Designing a minibinder against GreA

The target is the bacterial transcription elongation factor GreA: MPKDVILTPDGLAKLKSELEHLSTEKRREVAARIKEAREFGDISENAEYDDAKNEQAMLESKIAQLEEKLRAATVIDSRSVGTDVVGIGSSVQVADSQSGKSDTYVIVGSAEANPAERKLSNESPVGKALIGRKAGETATVQLPNGKQRELRITKIDIGLR

The starting binder is: DPRELLYAIYSLIRKIFPSLEERYEAFKEIFEILKKLNPEEFDDDEKKYMFAIVEEDLLEEEEEEQ

Co-folded model of the target and the binder:
């Protein structure tokens, strides 16, 4: 069950594009696969037909999930993203006290999260620790390995464009 | 334990793939397979744990930079 879904404008566009692709191109592919399977024999004993019907069910379930995410979506306007405190849509520059390195993260909702691109979910350890903090504050992050990291917020900018 | 399994899988992924991007893409694909096979054990809480593991690797990779 989807919860409240918070998206950037780019995230909304991506969700709509994926939904359109699944709803048109993939549906057509699966329907064709079912039609081909029906042409090869008795439907009741046709494993290829059973596989195609199973794929159809999974596709429709995925489409329903995406439709619900879109229905529940709240799109963050770049004009509502402030630079006073970290929020969804913020670009946050941090200094890691242990590594001594600085990095910049964009805080997004879980639907848009991609840690490899430094787009962190507001519900992840790092994103959650940064939400609500101001520049100059230090966030403590609890990691799966049991260690803690301290990230000092050095700058908050608007990450949405 | 699904979380112990995810952590163990990522440890293997780290040995196989040198870049964080490749590791994340592989881990994401594996998580989707696990979720498809056992959606009750790999729900949204385990997805958050998957993100946590990748964030741990992200922070460790920054320590290794010159």
């Amino acid at each position: 069950m989807p919860k409240d879904v918070i998206l950037t404008p780019d995230g909304l566009a991506k969700l709509k594009s994926e939904l359109e692709h699944l709803s048109t191109e993939k549906r057509r592919e699966v329907a064709a696969r079912i039609k081909e399977a029906r042409e090869f024999g008795d439907i009741s004993e046709n494993a290829e037909y059973d596989d195609a019907k199973n794929e159809q069910a999974m596709l429709e379930s995925k489409i329903a999930q995406l439709e619900e995410k879109l229905r529940a979506a709240t799109v963050i306007d770049s004009r509502s993203v402030g630079t006073d405190v970290v929020g969804i849509g913020s670009s946050v520059q941090v200094a890691d006290s242990q590594s001594g390195k600085s990095d910049t993260y964009v805080i997004v909702g879980s639907a848009e999260a991609n840690p490899a691109e430094r787009k962190l979910s507001n519900e992840s350890p790092v994103g959650k620790a940064l939400i609500g903090r101001k520049a100059g504050e230090t966030a403590t992050v609890q990691l799966p390995n049991g260690k803690q990291r301290e990230l000092r917020i050095t700058k908050i900018d608007i990450g949405l464009r | 334990d699904p979380r112990e399994l995810l952590y163990a899988i990522y440890s293997l992924i780290r040995k196989i793939f040198p870049s964080l991007e490749e590791r994340y893409e592989a881990f994401k694909e594996i998580f989707e397979i696990l979720k498809k096979l056992n959606p009750e054990e790999f729900d949204d809480d385990e997805k958050k744990y998957m993100f946590a593991i990748v964030e741990e690797d992200l922070l460790e990779e920054e320590e290794e930079e010159q």

All structures and binding outcomes here are computed, not measured.

Binder E62 touches target D103, hydrogen-bonds to Y105 and salt-bridges R118. Should E62D be considered a downgrade from the starting design? No, it is predicted to be a lateral move. The shorter aspartate keeps the salt bridge but loses the hydrogen bond, which therefore seems dispensable.

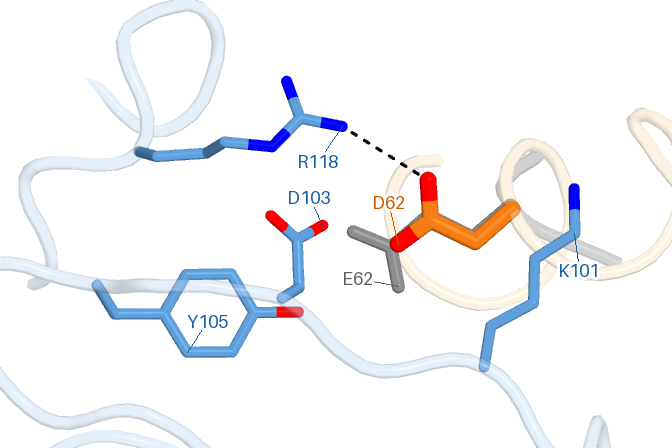
E62D beside target D103, Y105 and R118, with the old side chain gray, the new one orange and target residues blue. Each close-up shows one of several predicted models, with close polar atoms joined by dashes; the discussion ignores those that don't recur across predictions.

Binder K48 salt-bridges target E123, Y49 rests on target P144, and F51 on target A113 and P115. What's the likely effect of K48A/Y49F/F51L? Likely no real change in predicted binding. The salt bridge goes, but F49 and L51 still meet the prolines, which may be enough.

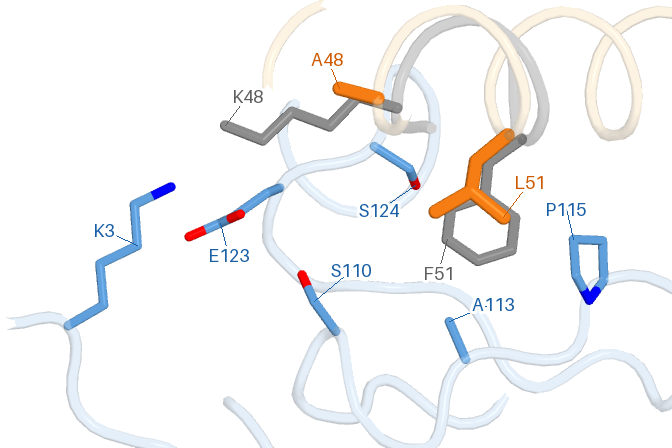
F51L and K48A near target K3, A113, P115 and E123.

Binder F51 touches target A113 and P115, E56 hydrogen-bonds to the backbone of target N145, and E60 grazes target N145 and R149. Does F51Y/E56S/E60W compromise binding? Yes, the prediction worsens. W60 settles against target L143 and R149, but Y51 and S56 make only faint contact, and those losses may outweigh the gain.

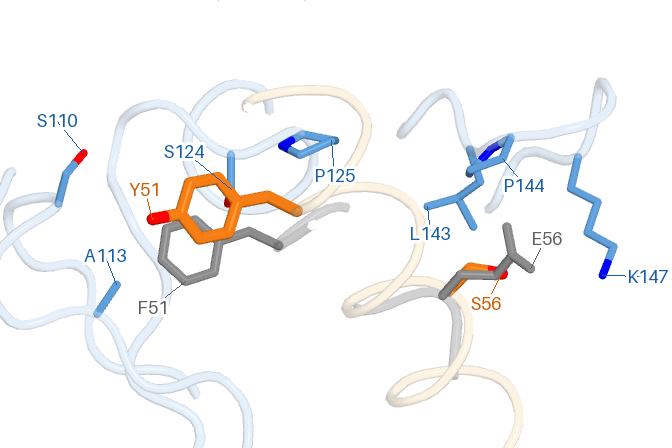
F51Y and E56S near target S110, P125, L143 and P144.

Binder E55 lies against target L120 and hydrogen-bonds to S124 and the V126 backbone. Is E55K a downgrade? Yes, a large predicted one. The variant cannot be placed reliably on the target, probably because lysine cannot accept the hydrogen bonds that glutamate does.

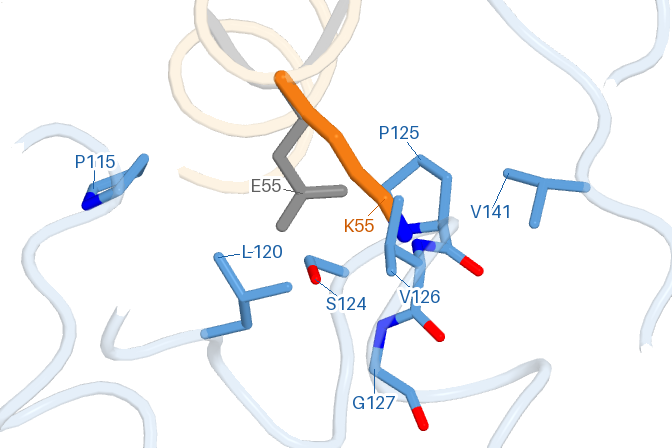
E55K laid onto the earlier design's pose, near target L120, S124 and V126.

Binder E32 has no stable target contact, while Y49 and F51 meet target P144 and P115. What's the likely effect of E32K/Y49F/F51E? Predicted binding stays about level. K32 remains unengaged, F49 keeps its proline, and E51 only brushes the surface. A new hydrogen bond from binder Y7 to the backbone of target N145 may compensate.

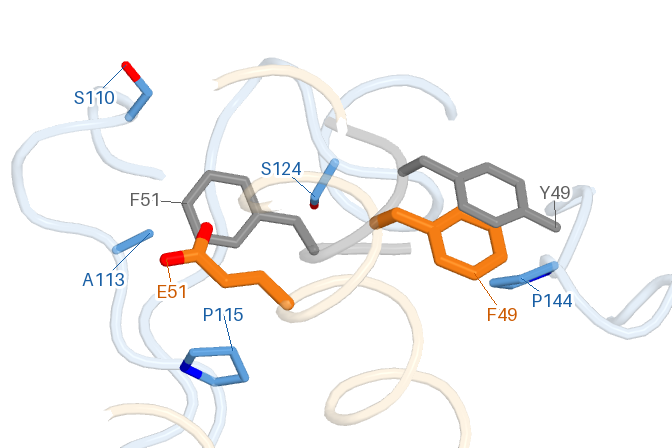
F51E and Y49F near target A113, P115 and P144.

Binder D44 grazes target M1, E55 bonds to target S124 and V126, and E62 to target Y105 and R118. Does D44L/E55Y/E62G compromise binding? Yes, severely in the prediction, and no reliable pose emerges. The mutations are not separated here, but the resemblance to E55K points to the loss of E55.

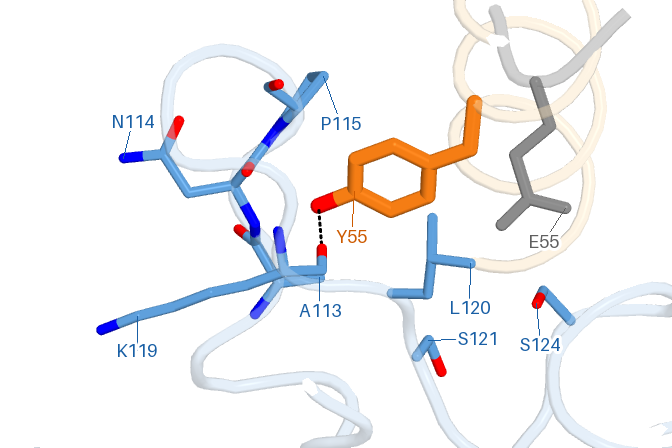
E55Y near target P115, L120 and S124.

Binder A52 sits against target P125 and P144. Should A52G be considered a downgrade? No, it is a predicted upgrade and becomes the running best. Glycine hardly reaches the prolines, while binder F51 gains contact with target S124. Removing the methyl group may let the helix sit more comfortably, despite glycine's usual cost to helix stability.

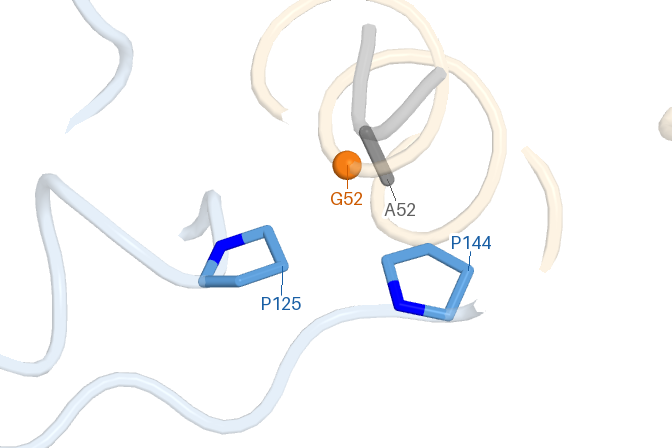
A52G beside target P125 and P144.

Binder Y7 and Y49 touch target P144, and F51 now covers a target patch including S110, P115 and S121. What's the likely effect of Y7K/Y49F/F51L? No real change is predicted. K7 hydrogen-bonds to the backbone of target P144 and F49 stays against that proline, perhaps offsetting the smaller footprint of L51.

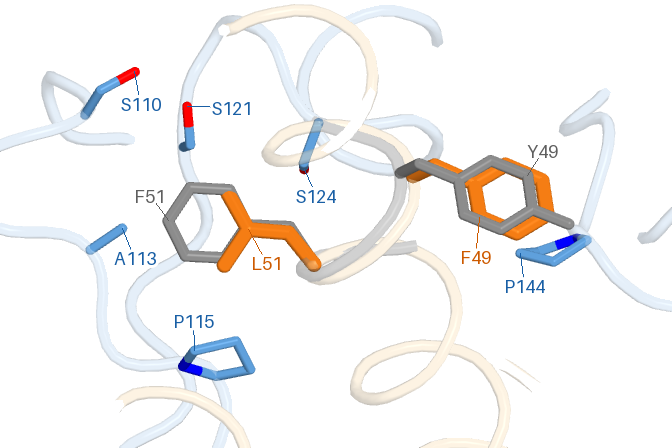
F51L and Y49F near target P115, S121, S124 and P144.

Binder E21 skims target A116, D44 skims target K3, and K48 leans on target E123. Does E21Q/D44R/K48A compromise binding relative to the running best? No, it's a predicted improvement, and all three mutations carry forward. Q21 rests on target A116, A48 makes little contact, and R44 salt-bridges target E123. That charge pairing is a plausible contributor, though it is not tested alone.

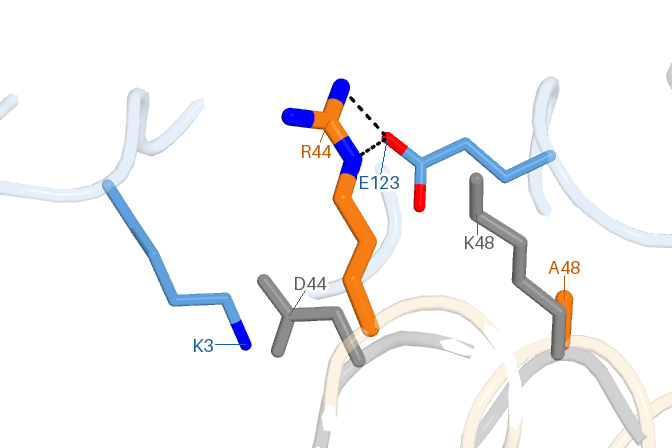
D44R and K48A near target K3 and E123.

Binder K36 now lacks a stable contact, E62 pairs with target R118 but lies near acidic D103, and E63 meets target S99 and R149. Is K36A/E62K/E63D a downgrade? No, it is a predicted upgrade and the new running best. Binder K62 lies along target K101 and D103, hydrogen-bonding to K101 and the S102 backbone. D63 keeps the salt bridge to target R149, and A36 grazes target M58. The lysine's new contacts may outweigh its repulsion from target R118.

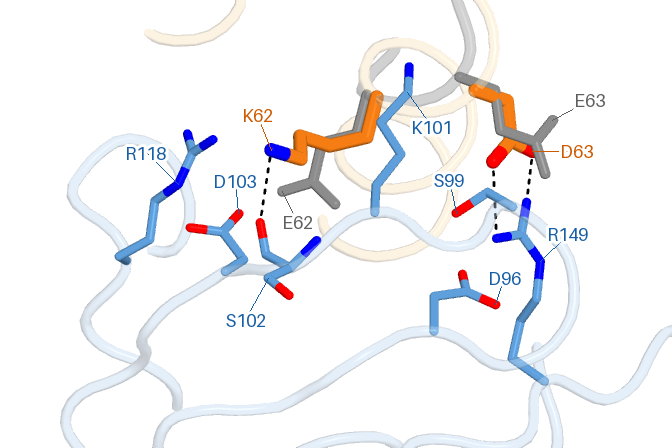
E62K and E63D near target K101, S102, D103, R118 and R149.

Binder I16 and N38 make no lasting contact, while L59 touches target L143 and R149. What's the likely effect of I16E/N38S/L59F? Likely a loss in predicted binding. F59 additionally reaches target V126, but binder E55 loses target L120 and binder F51 loses target P115. The bulkier ring may displace the helix, though the other mutations could contribute.

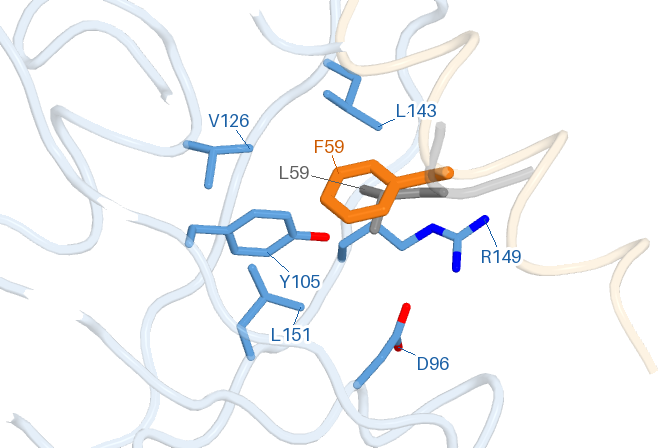
L59F near target V126, L143 and R149.

Binder R44 and A48 touch target E123, and binder K62 runs along target K101 to D103. Does reverting them with R44D/A48K/K62E compromise binding? Yes, a loss is predicted. D44 forms no salt bridge, K48 approaches target K3, and E62 sits by target D103. The lost pairing and these like charges probably cost more than a restored hydrogen bond to target Y105 repays.

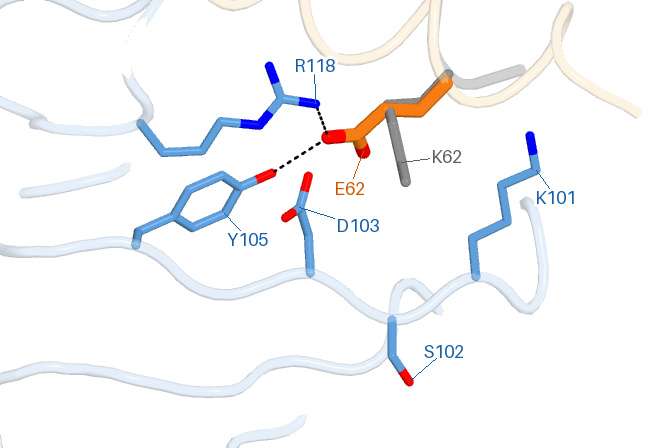
K62E near target K101, D103, Y105 and R118.

Binder E32 salt-bridges the target's K62, E56 hydrogen-bonds to target N145, and E65 brushes target K101. Should E32D/E56N/E65D count as a downgrade? No, essentially a lateral move in the prediction. D32 keeps the bridge, N56 shifts to target L143, and D65 disengages. New links from binder Y7 to target N145 and binder E60 to target K147 may make up the difference.

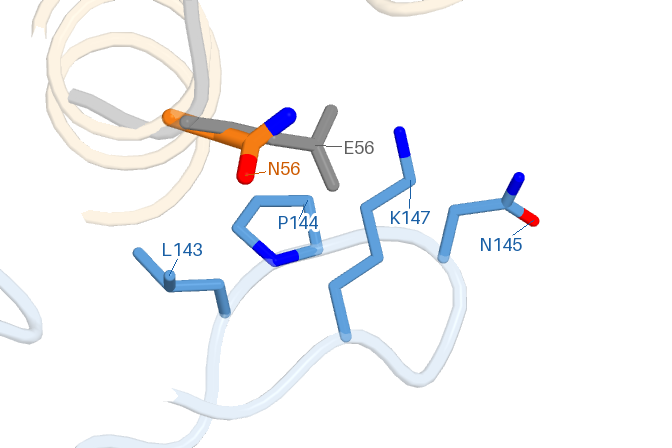
E56N near target L143, P144, N145 and K147.

Binder I33 has no consistent partner on the target. What's the likely effect of I33K? Predicted binding is about the same. The lysine finds no partner either, which probably explains the tolerance.

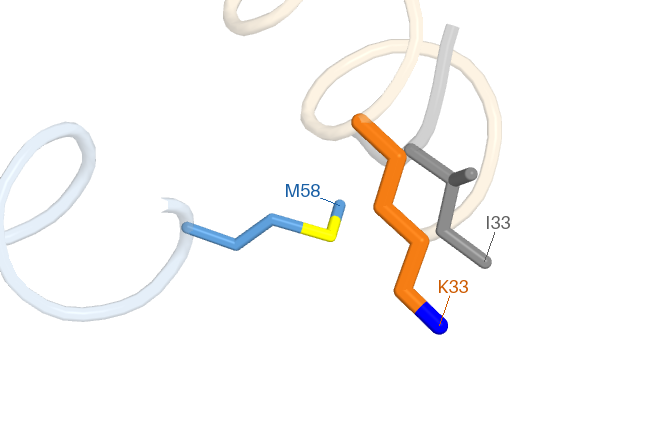
I33K shown with target M58.

Binder Y7 touches target P144, Q21 touches target A116, and D63 pairs with target R149. Does Y7K/Q21E/D63E compromise binding? No, it is predicted to match the running best. K7 only skims the proline, but E21 and E63 keep the same partners. This suggests that the earlier gains owe little to positions 21 and 63.

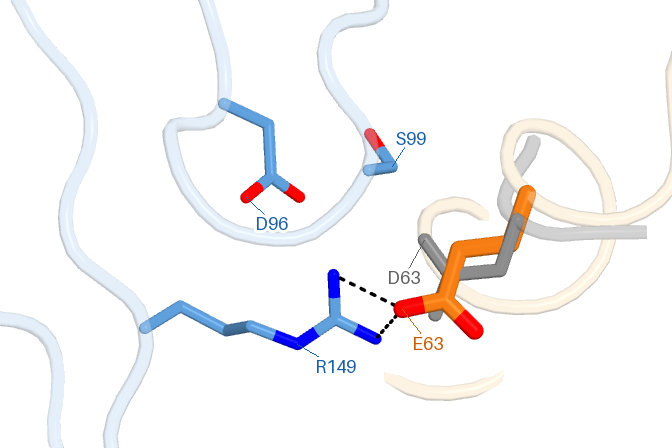
D63E near target D96, S99 and R149.

Binder R3 makes no sustained contact with the target. Is R3E a downgrade? Yes, predicted binding falls. E3 only grazes target P144 and N145, so the contacts do not explain the loss.

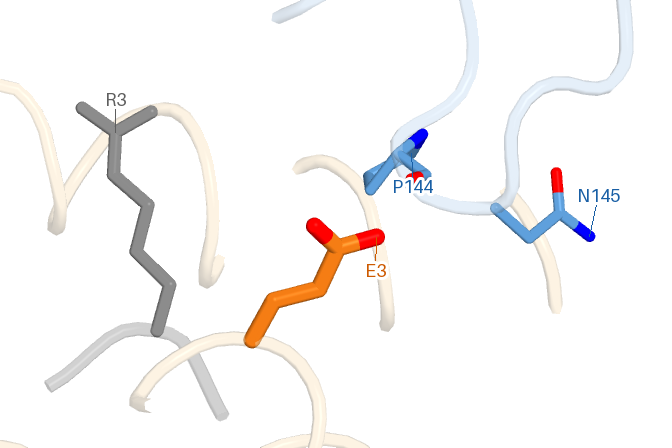
R3E near target P144 and N145.

The best design overall carries E21Q/K36A/D44R/K48A/A52G/E62K/E63D and is predicted to bind far better than the start, with a confidently modelled interface: DPRELLYAIYSLIRKIFPSLQERYEAFKEIFEILKALNPEEFDRDEKAYMFGIVEEDLLEEKDEEQ

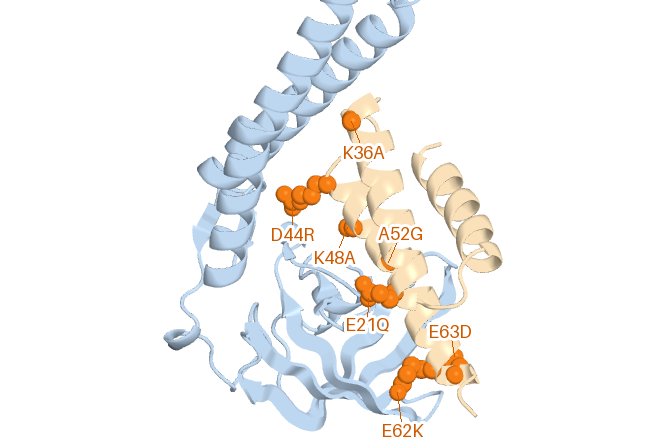
The final complex, with the target pale blue, the binder pale orange and side chains that differ from the start as orange spheres.

What does GreA want from a binder? The predictions favor an interface carried mainly by the binder's third helix, with glutamate at 55 accepting hydrogen bonds from target S124 and the V126 backbone. They prefer glycine to alanine at 52, facing target P125 and P144. Though tested only alongside other mutations, arginine at 44 near target E123 and lysine at 62 near target D103 also appear favored, as does keeping leucine at 59 against target L143.

Either acid serves at binder positions 32 and 63, opposite target K62 and R149, and either tyrosine or phenylalanine at 49. Position 51 tolerates leucine and even glutamate in the combinations tried. The predictions argue most strongly against replacing binder E55. They also disfavor glutamate at 3 and, less certainly, serine at 56, phenylalanine at 59 and a return to acids at 44 and 62.